The starting design is a nanobody (VHH) that sits against a largely helical face of an HPt domain-containing protein from Anaerovibrio, using CDR2, CDR3 and smaller parts of CDR1 and the framework. All structures and outcomes described here are computed predictions, and none has been measured in an experiment.

Target sequence, possibly one domain of the full protein: MSTLTDSLKSMGCGIDEAMARFLNNEAFYEKCFKKFLDDTVFEGLGAALSTQSVEDGFSMAHNLKGVSANLGITPMYEIVAALTEELRAGSMPADAMDRYQEILKMRDDLKRLV

Starting nanobody: ELQLVESGGGLVQAGGSLTVSCAASGSNFRLYAVGWSRQAPGKERELVAEIDDDGDIHYADTVKGRFTISRDNAKNTLYLQMNSLKPEDTAMYYCAAIGDPLLHGRIDPYWGQGTQVTVSG

This is the structural model for those sequences.
Amino acid sequence: MSTLTDSLKSMGCGIDEAMARFLNNEAFYEKCFKKFLDDTVFEGLGAALSTQSVEDGFSMAHNLKGVSANLGITPMYEIVAALTEELRAGSMPADAMDRYQEILKMRDDLKRLV
Amino acid sequence: ELQLVESGGGLVQAGGSLTVSCAASGSNFRLYAVGWSRQAPGKERELVAEIDDDGDIHYADTVKGRFTISRDNAKNTLYLQMNSLKPEDTAMYYCAAIGDPLLHGRIDPYWGQGTQVTVSG
Repeated sequence: MSTLTDSLKSMGCGIDEAMARFLNNEAFYEKCFKKFLDDTVFEGLGAALSTQSVEDGFSMAHNLKGVSANLGITPMYEIVAALTEELRAGSMPADAMDRYQEILKMRDDLKRLV
Repeated sequence: ELQLVESGGGLVQAGGSLTVSCAASGSNFRLYAVGWSRQAPGKERELVAEIDDDGDIHYADTVKGRFTISRDNAKNTLYLQMNSLKPEDTAMYYCAAIGDPLLHGRIDPYWGQGTQVTVSG
């Protein structure tokens, strides 16, 4: 078990379930984890929210939600899932940018683990 | 969508060799990370070896140096060459494939039905 996996468990991430999806290949998981944290989806979400685009925001949030689920990053998944459902309903939350900043802080915190 | 069928299992003496194969049908085999897991009676399924779409390979410590994984994307086929077999290698061997985990869709591995490898002696 890697230092990354231990750190993620301590943050409340569903790592055992995620590892099962990755066939318990920790190296492949870490490779995908690193690629995710550099994905342009984070900038795309910020752009959509700042321009008040509900449709683009939903698309970016839905993408981010799916990858967060696949990687077992539970704290990020929870924020993004709530945002995704509000955008699906056709409404831009008043605190959307606050939630976005929380997501970015989590990404930056996660980057420090690798 | 990917369908996986294993073949090549059988009975072999300790110290012997065996190759198992996995034929994939469906689209885009070359884009999947593919691998072998095994399950002995009364035990949990464990990863044996995996090769991703970039060609990066991982082996379980228990088989490293004895087993070789390879893939032929032109034939949509995954192979596991098993040398220096031990009774402890006796298990049902399953082929598995994982789509791109960085797409927004939920992933779960695709699994074959398995092929039995029995090492006597």

Residues are numbered sequentially along each chain, not by an antibody scheme. The binder's A96, I98, P109 and W111 surround target L23, while its P101 and L102 lie on a patch formed by target F22, F28, C32, K35 and F36. The CDR3 backbone hydrogen-bonds to target N70. In CDR2, D52, D54 and D56 form salt bridges with target K31, and D54 also reaches target K35. The binder's L47, E50 and H58 gather around target N25.

Each variant is compared with the template, meaning the best design so far, which at first is the starting design.

Replacing G to A at position 105, in CDR3, leaves predicted binding about the same. Glycine and alanine both hydrogen-bond to target N70 through the backbone, and the added methyl group finds no contact of its own. The template keeps glycine.

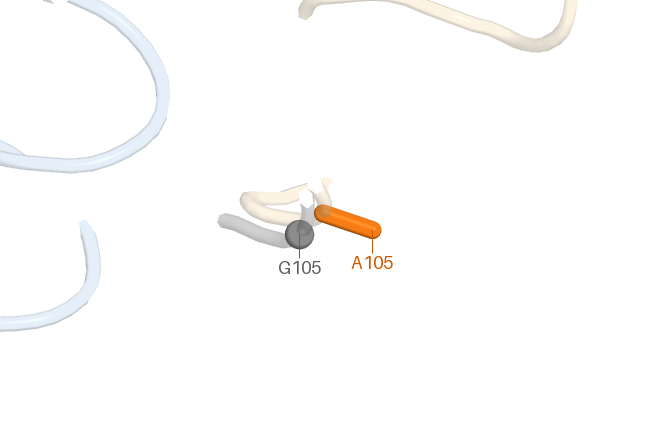
G to A at position 105, with the old residue gray and the new one orange; target residues, blue in these close-ups, are too distant to appear here. Each close-up shows one of several predicted models, with close polar atoms joined by dashes; a bond that most other predictions lack is treated as absent in the text.

The replacement A to I at position 96, at the base of CDR3, is predicted to weaken binding greatly. Alanine rests against target L23, whereas the isoleucine variant cannot be placed reliably on the target. There may be too little room here for a branched side chain.

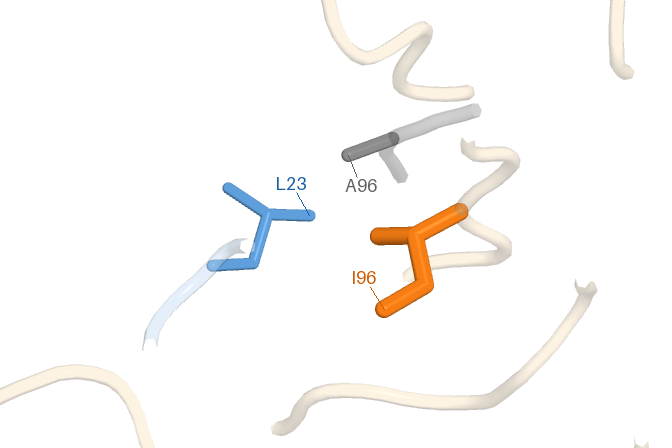
A to I at position 96, beside target L23.

In CDR2, D to Y at position 54 is inferior by the score. Aspartate forms salt bridges with target K31 and K35, while tyrosine offers only a hydrogen bond to K35. A neutral group appears to be a poor substitute for negative charge beside these lysines.

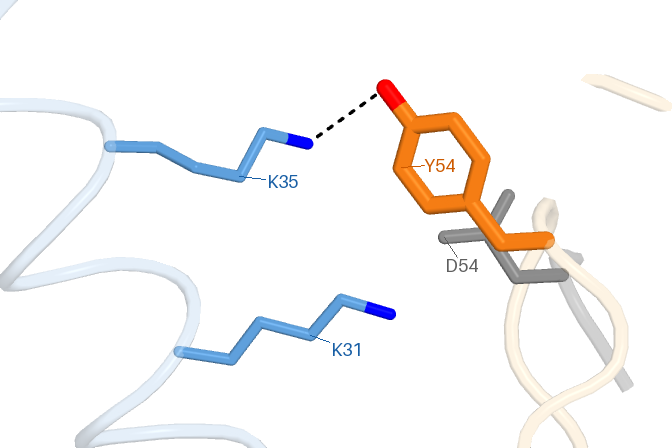
D to Y at position 54, with target K31 and K35.

Predicted binding weakens with I to S at position 107. This CDR3 isoleucine lies against target N70 and hydrogen-bonds to it through the backbone. The serine variant has no dependable pose, so its contacts are unknown, though the loss of nonpolar bulk is a plausible cause.

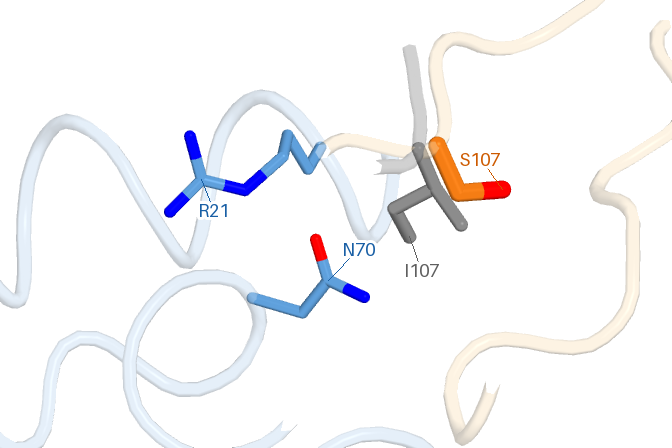
I to S at position 107, near target R21 and N70.

The variant with H to P at position 104, in CDR3, is predicted to strengthen binding and becomes the template. Proline touches target N63, as histidine does. Elsewhere, the backbone of binder L103 gains a hydrogen bond to target N70, and binder I98 loses contact with target F22. Proline restricts backbone rotation, so it may favor a loop shape that meets N70 better.

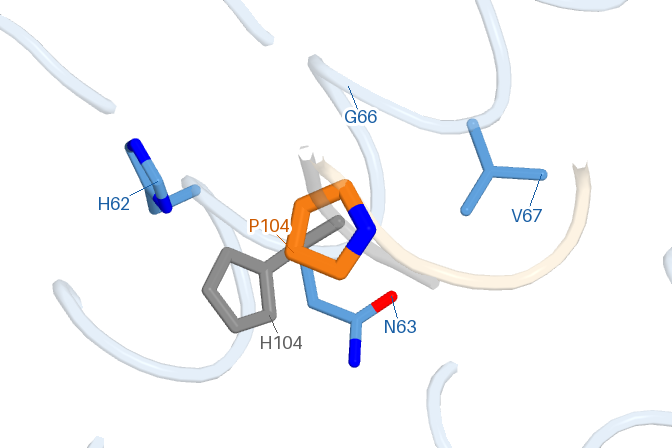
H to P at position 104, with target H62, N63, G66 and V67.

On this template, R to Y at position 106 is inferior by the score. The CDR3 arginine only grazes target N70, while tyrosine settles against target R21. The contacts do not explain the decline, and they show that added packing need not improve a design.

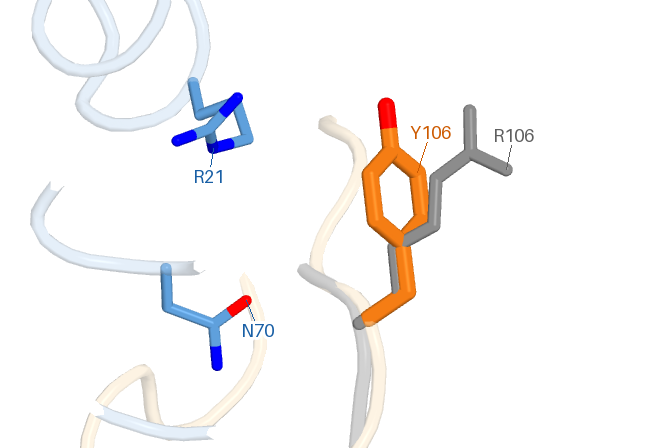
R to Y at position 106, alongside target R21 and N70.

Tried again with P104 in place, G to A at position 105 is superior by the score and joins the template. The backbone hydrogen bond to target N70 is present with either residue. Since this replacement makes no difference in the starting design, its value appears to depend on the neighboring proline, perhaps because the less flexible alanine steadies the loop shape that proline sets.

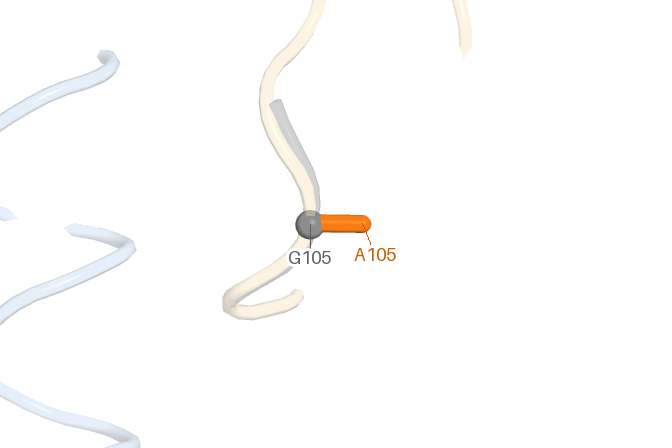
G to A at position 105, with no target residue near enough to draw.

A large predicted weakening follows from L to E at position 102. This CDR3 leucine nestles among target C32, K35 and F36, and with glutamate the binder's placement becomes uncertain. Burying a charge in a mostly nonpolar patch probably costs more than the nearby lysine could repay.

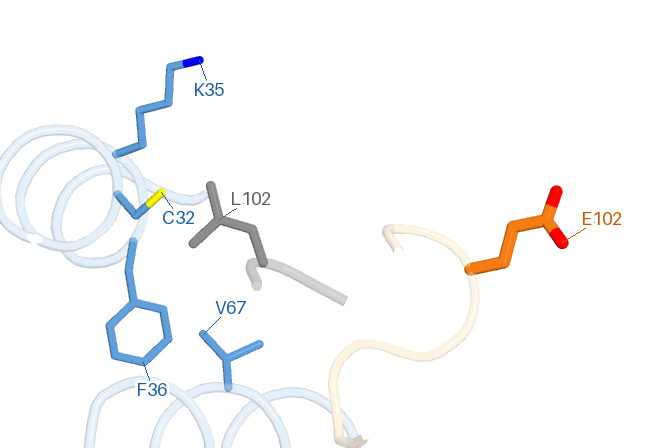
L to E at position 102, with the variant overlaid on the earlier design's pose and target C32, K35, F36 and V67 shown.

The replacement I to T at position 107 is predicted to weaken binding. In the current template, isoleucine packs against target R21, F22 and N70. Threonine retains the backbone hydrogen bond to N70 but loses that packing. Together with the serine variant, this suggests that the position needs a substantial nonpolar side chain.

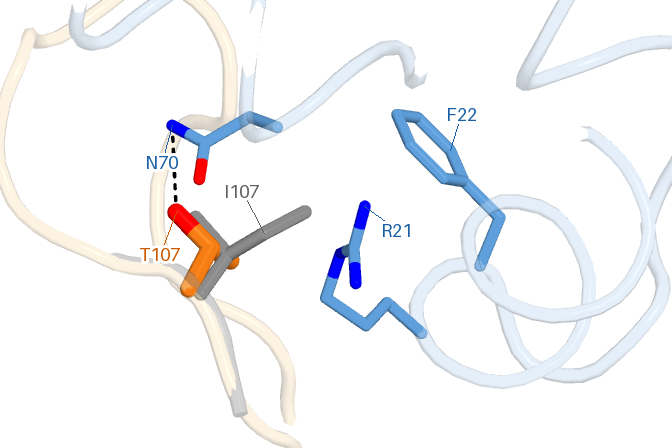
I to T at position 107, with target R21, F22 and N70.

With D to K at position 54, the design is far inferior by the score. The salt bridges to target K31 and K35 disappear, the new lysine finds no lasting contact, and binder D52 comes away from target F28. Repulsion between like charges would explain why reversing the charge is so costly.

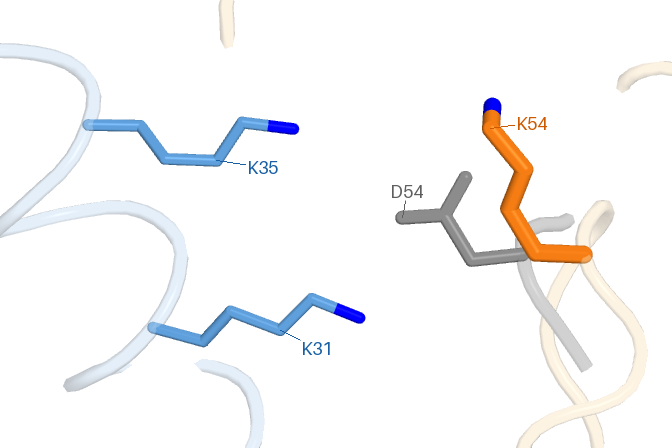
D to K at position 54, near target K31 and K35.

Also in CDR2, H to K at position 58 is predicted to weaken binding. Both side chains lie against target N25, so the contacts give no clear reason. The compact histidine ring may suit this spot better than a flexible, charged chain.

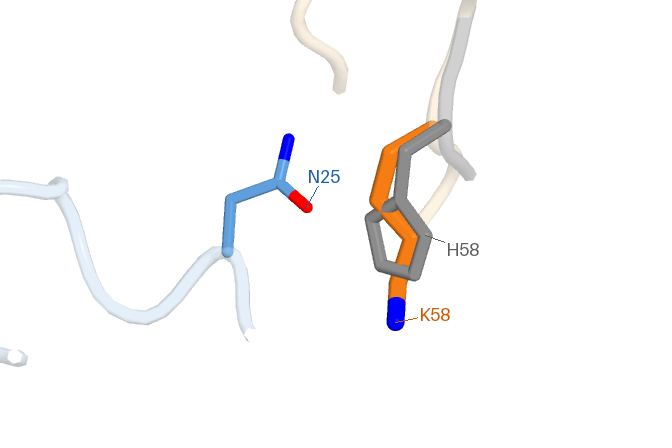
H to K at position 58, next to target N25.

The variant with P to M at position 104 is far inferior by the score. Packing against target N63 gives way to a backbone hydrogen bond to target N70. Binder L102 gains target V67 but loses target C32, binder P101 leaves target F28, and binder D54 loses its salt bridge to target K35. Such widespread changes support the idea that proline helps position the whole loop.

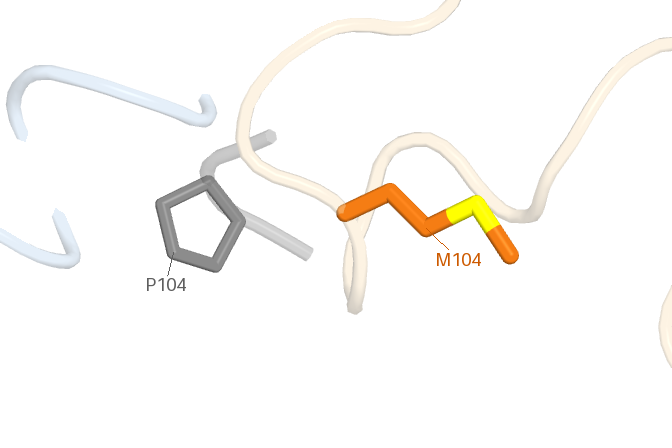
P to M at position 104, with the old binder overlaid on the new pose and no target residue close enough to show.

Binding is predicted to weaken with A to P at position 105. The backbone hydrogen bond to target N70 survives, leaving the result unexplained by contacts. A proline directly after P104 may constrain the loop in a less suitable shape than alanine allows.

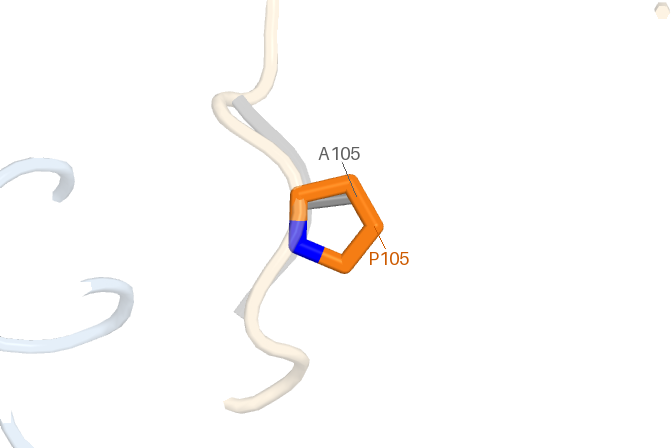
A to P at position 105, with no target residue within drawing range.

Further along CDR3, D to Y at position 108 is predicted to weaken binding sharply. Aspartate only brushes target R21, and tyrosine makes no consistent contact, so direct contacts cannot account for a loss this large. The aspartate may support the loop's shape or supply favorable charge near that arginine.

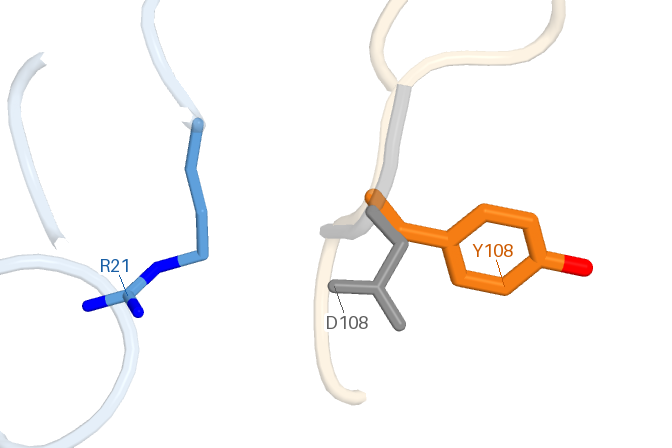
D to Y at position 108, with target R21.

The replacement D to P at position 54 is far inferior by the score. The salt bridges to target K31 and K35 are lost, and the binder adopts a different pose in which proline touches target Y77. Tyrosine, lysine and proline all remove the negative charge and all fare worse, which points to that charge as an anchor for CDR2.

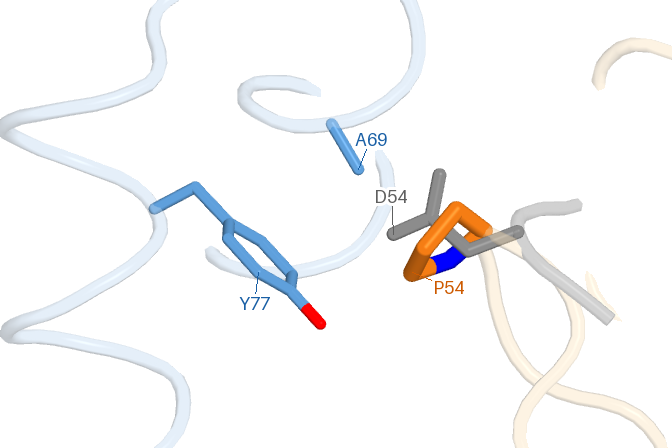
D to P at position 54, with the old binder overlaid on the new pose and target A69 and Y77 shown.

In CDR3, L to R at position 103 weakens predicted binding. Either residue hydrogen-bonds to target N70 through its backbone, so no lost contact explains the result. A long, charged side chain may be less suited to the surroundings of target V67.

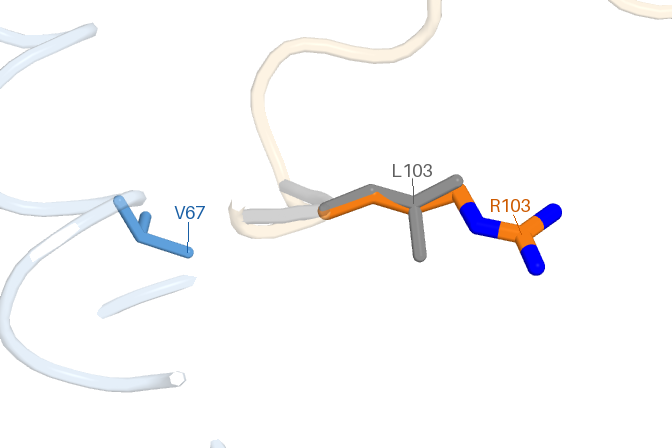
L to R at position 103, near target V67.

The variant with P to L at position 101 is predicted to weaken binding substantially. This CDR3 proline fits against target F22, F28 and C32. Leucine keeps only the F22 contact and the backbone hydrogen bond to target N70. Packing is also lost between binder E50 and target N25, binder L102 and target C32, and binder I107 and target R21. The compact ring seems to provide a fit that nonpolar character alone cannot.

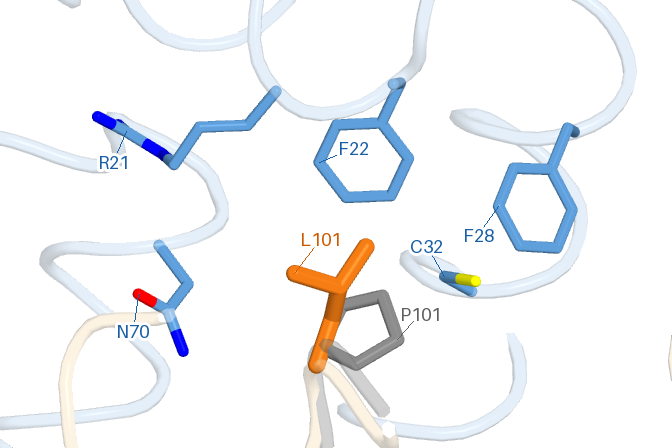
P to L at position 101, among target R21, F22, F28, C32 and N70.

With I to H at position 107, the design is far inferior by the score. Isoleucine's packing against target R21, F22 and N70 and its backbone hydrogen bond give way to glancing contact with R21 and N70. Binder P101 also loses target F28. Histidine has bulk, but its flat, polar ring apparently cannot stand in for a branched hydrocarbon.

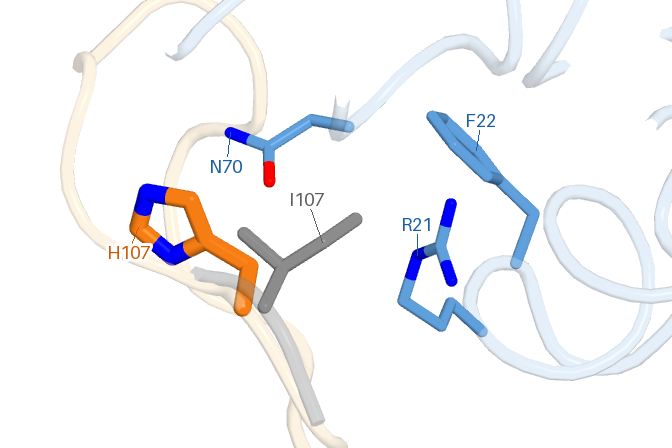
I to H at position 107, beside target R21, F22 and N70.

In CDR2, D to M at position 53 is predicted to strengthen binding and is carried forward. Aspartate has no stable contact with the target, whereas methionine reaches target F28. The likely benefit is a flexible, nonpolar side chain against the aromatic ring, gained while the neighboring aspartates keep their salt bridges.

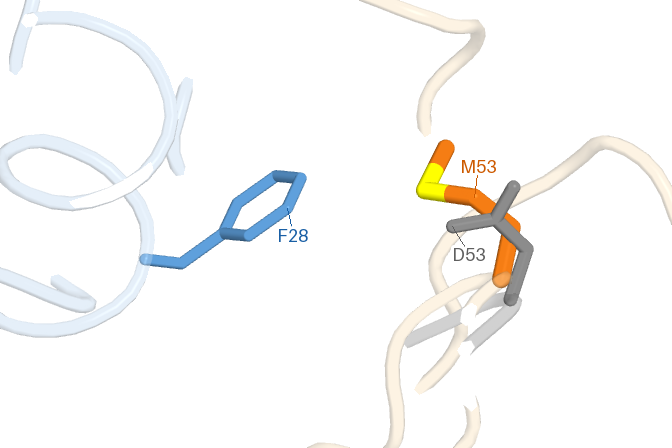
D to M at position 53, with target F28.

The best design overall combines D to M at position 53, H to P at position 104 and G to A at position 105. It is far superior to the starting design by the score, and its interface is predicted with confidence.

Final nanobody: ELQLVESGGGLVQAGGSLTVSCAASGSNFRLYAVGWSRQAPGKERELVAEIDMDGDIHYADTVKGRFTISRDNAKNTLYLQMNSLKPEDTAMYYCAAIGDPLLPARIDPYWGQGTQVTVSG

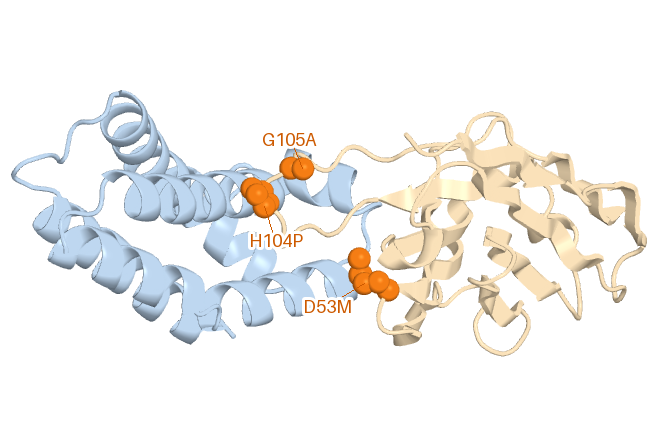
The whole final complex, with the target pale blue, the binder pale orange and the side chains that differ from the start as orange spheres.

The predictions favor a binder that covers the target's nonpolar surface at F22, L23, F28, C32 and F36 with closely fitting side chains. On the binder, that means a small alanine at 96, proline at 101, leucine at 102, isoleucine at 107 and methionine at 53. They also favor negative charge facing target K31 and K35, most clearly at binder position 54. Binder D52 and D56 share in that pairing, but their roles are untested, as are those of binder A33, L47, E50, I98, P109 and W111.

Around target N70, the predictions favor a CDR3 backbone placed for hydrogen bonding, with proline at 104 and alanine at 105, the alanine helping only once the proline is present. Binder H58, L103, R106 and D108 are preferred to the replacements tried, although their contacts do not show why. The changes to avoid, by these predictions, are extra bulk at 96, loss of the acid at 54, a carboxylate at 102, polar side chains at 107, removal of proline at 101 or 104, and an added proline at 105.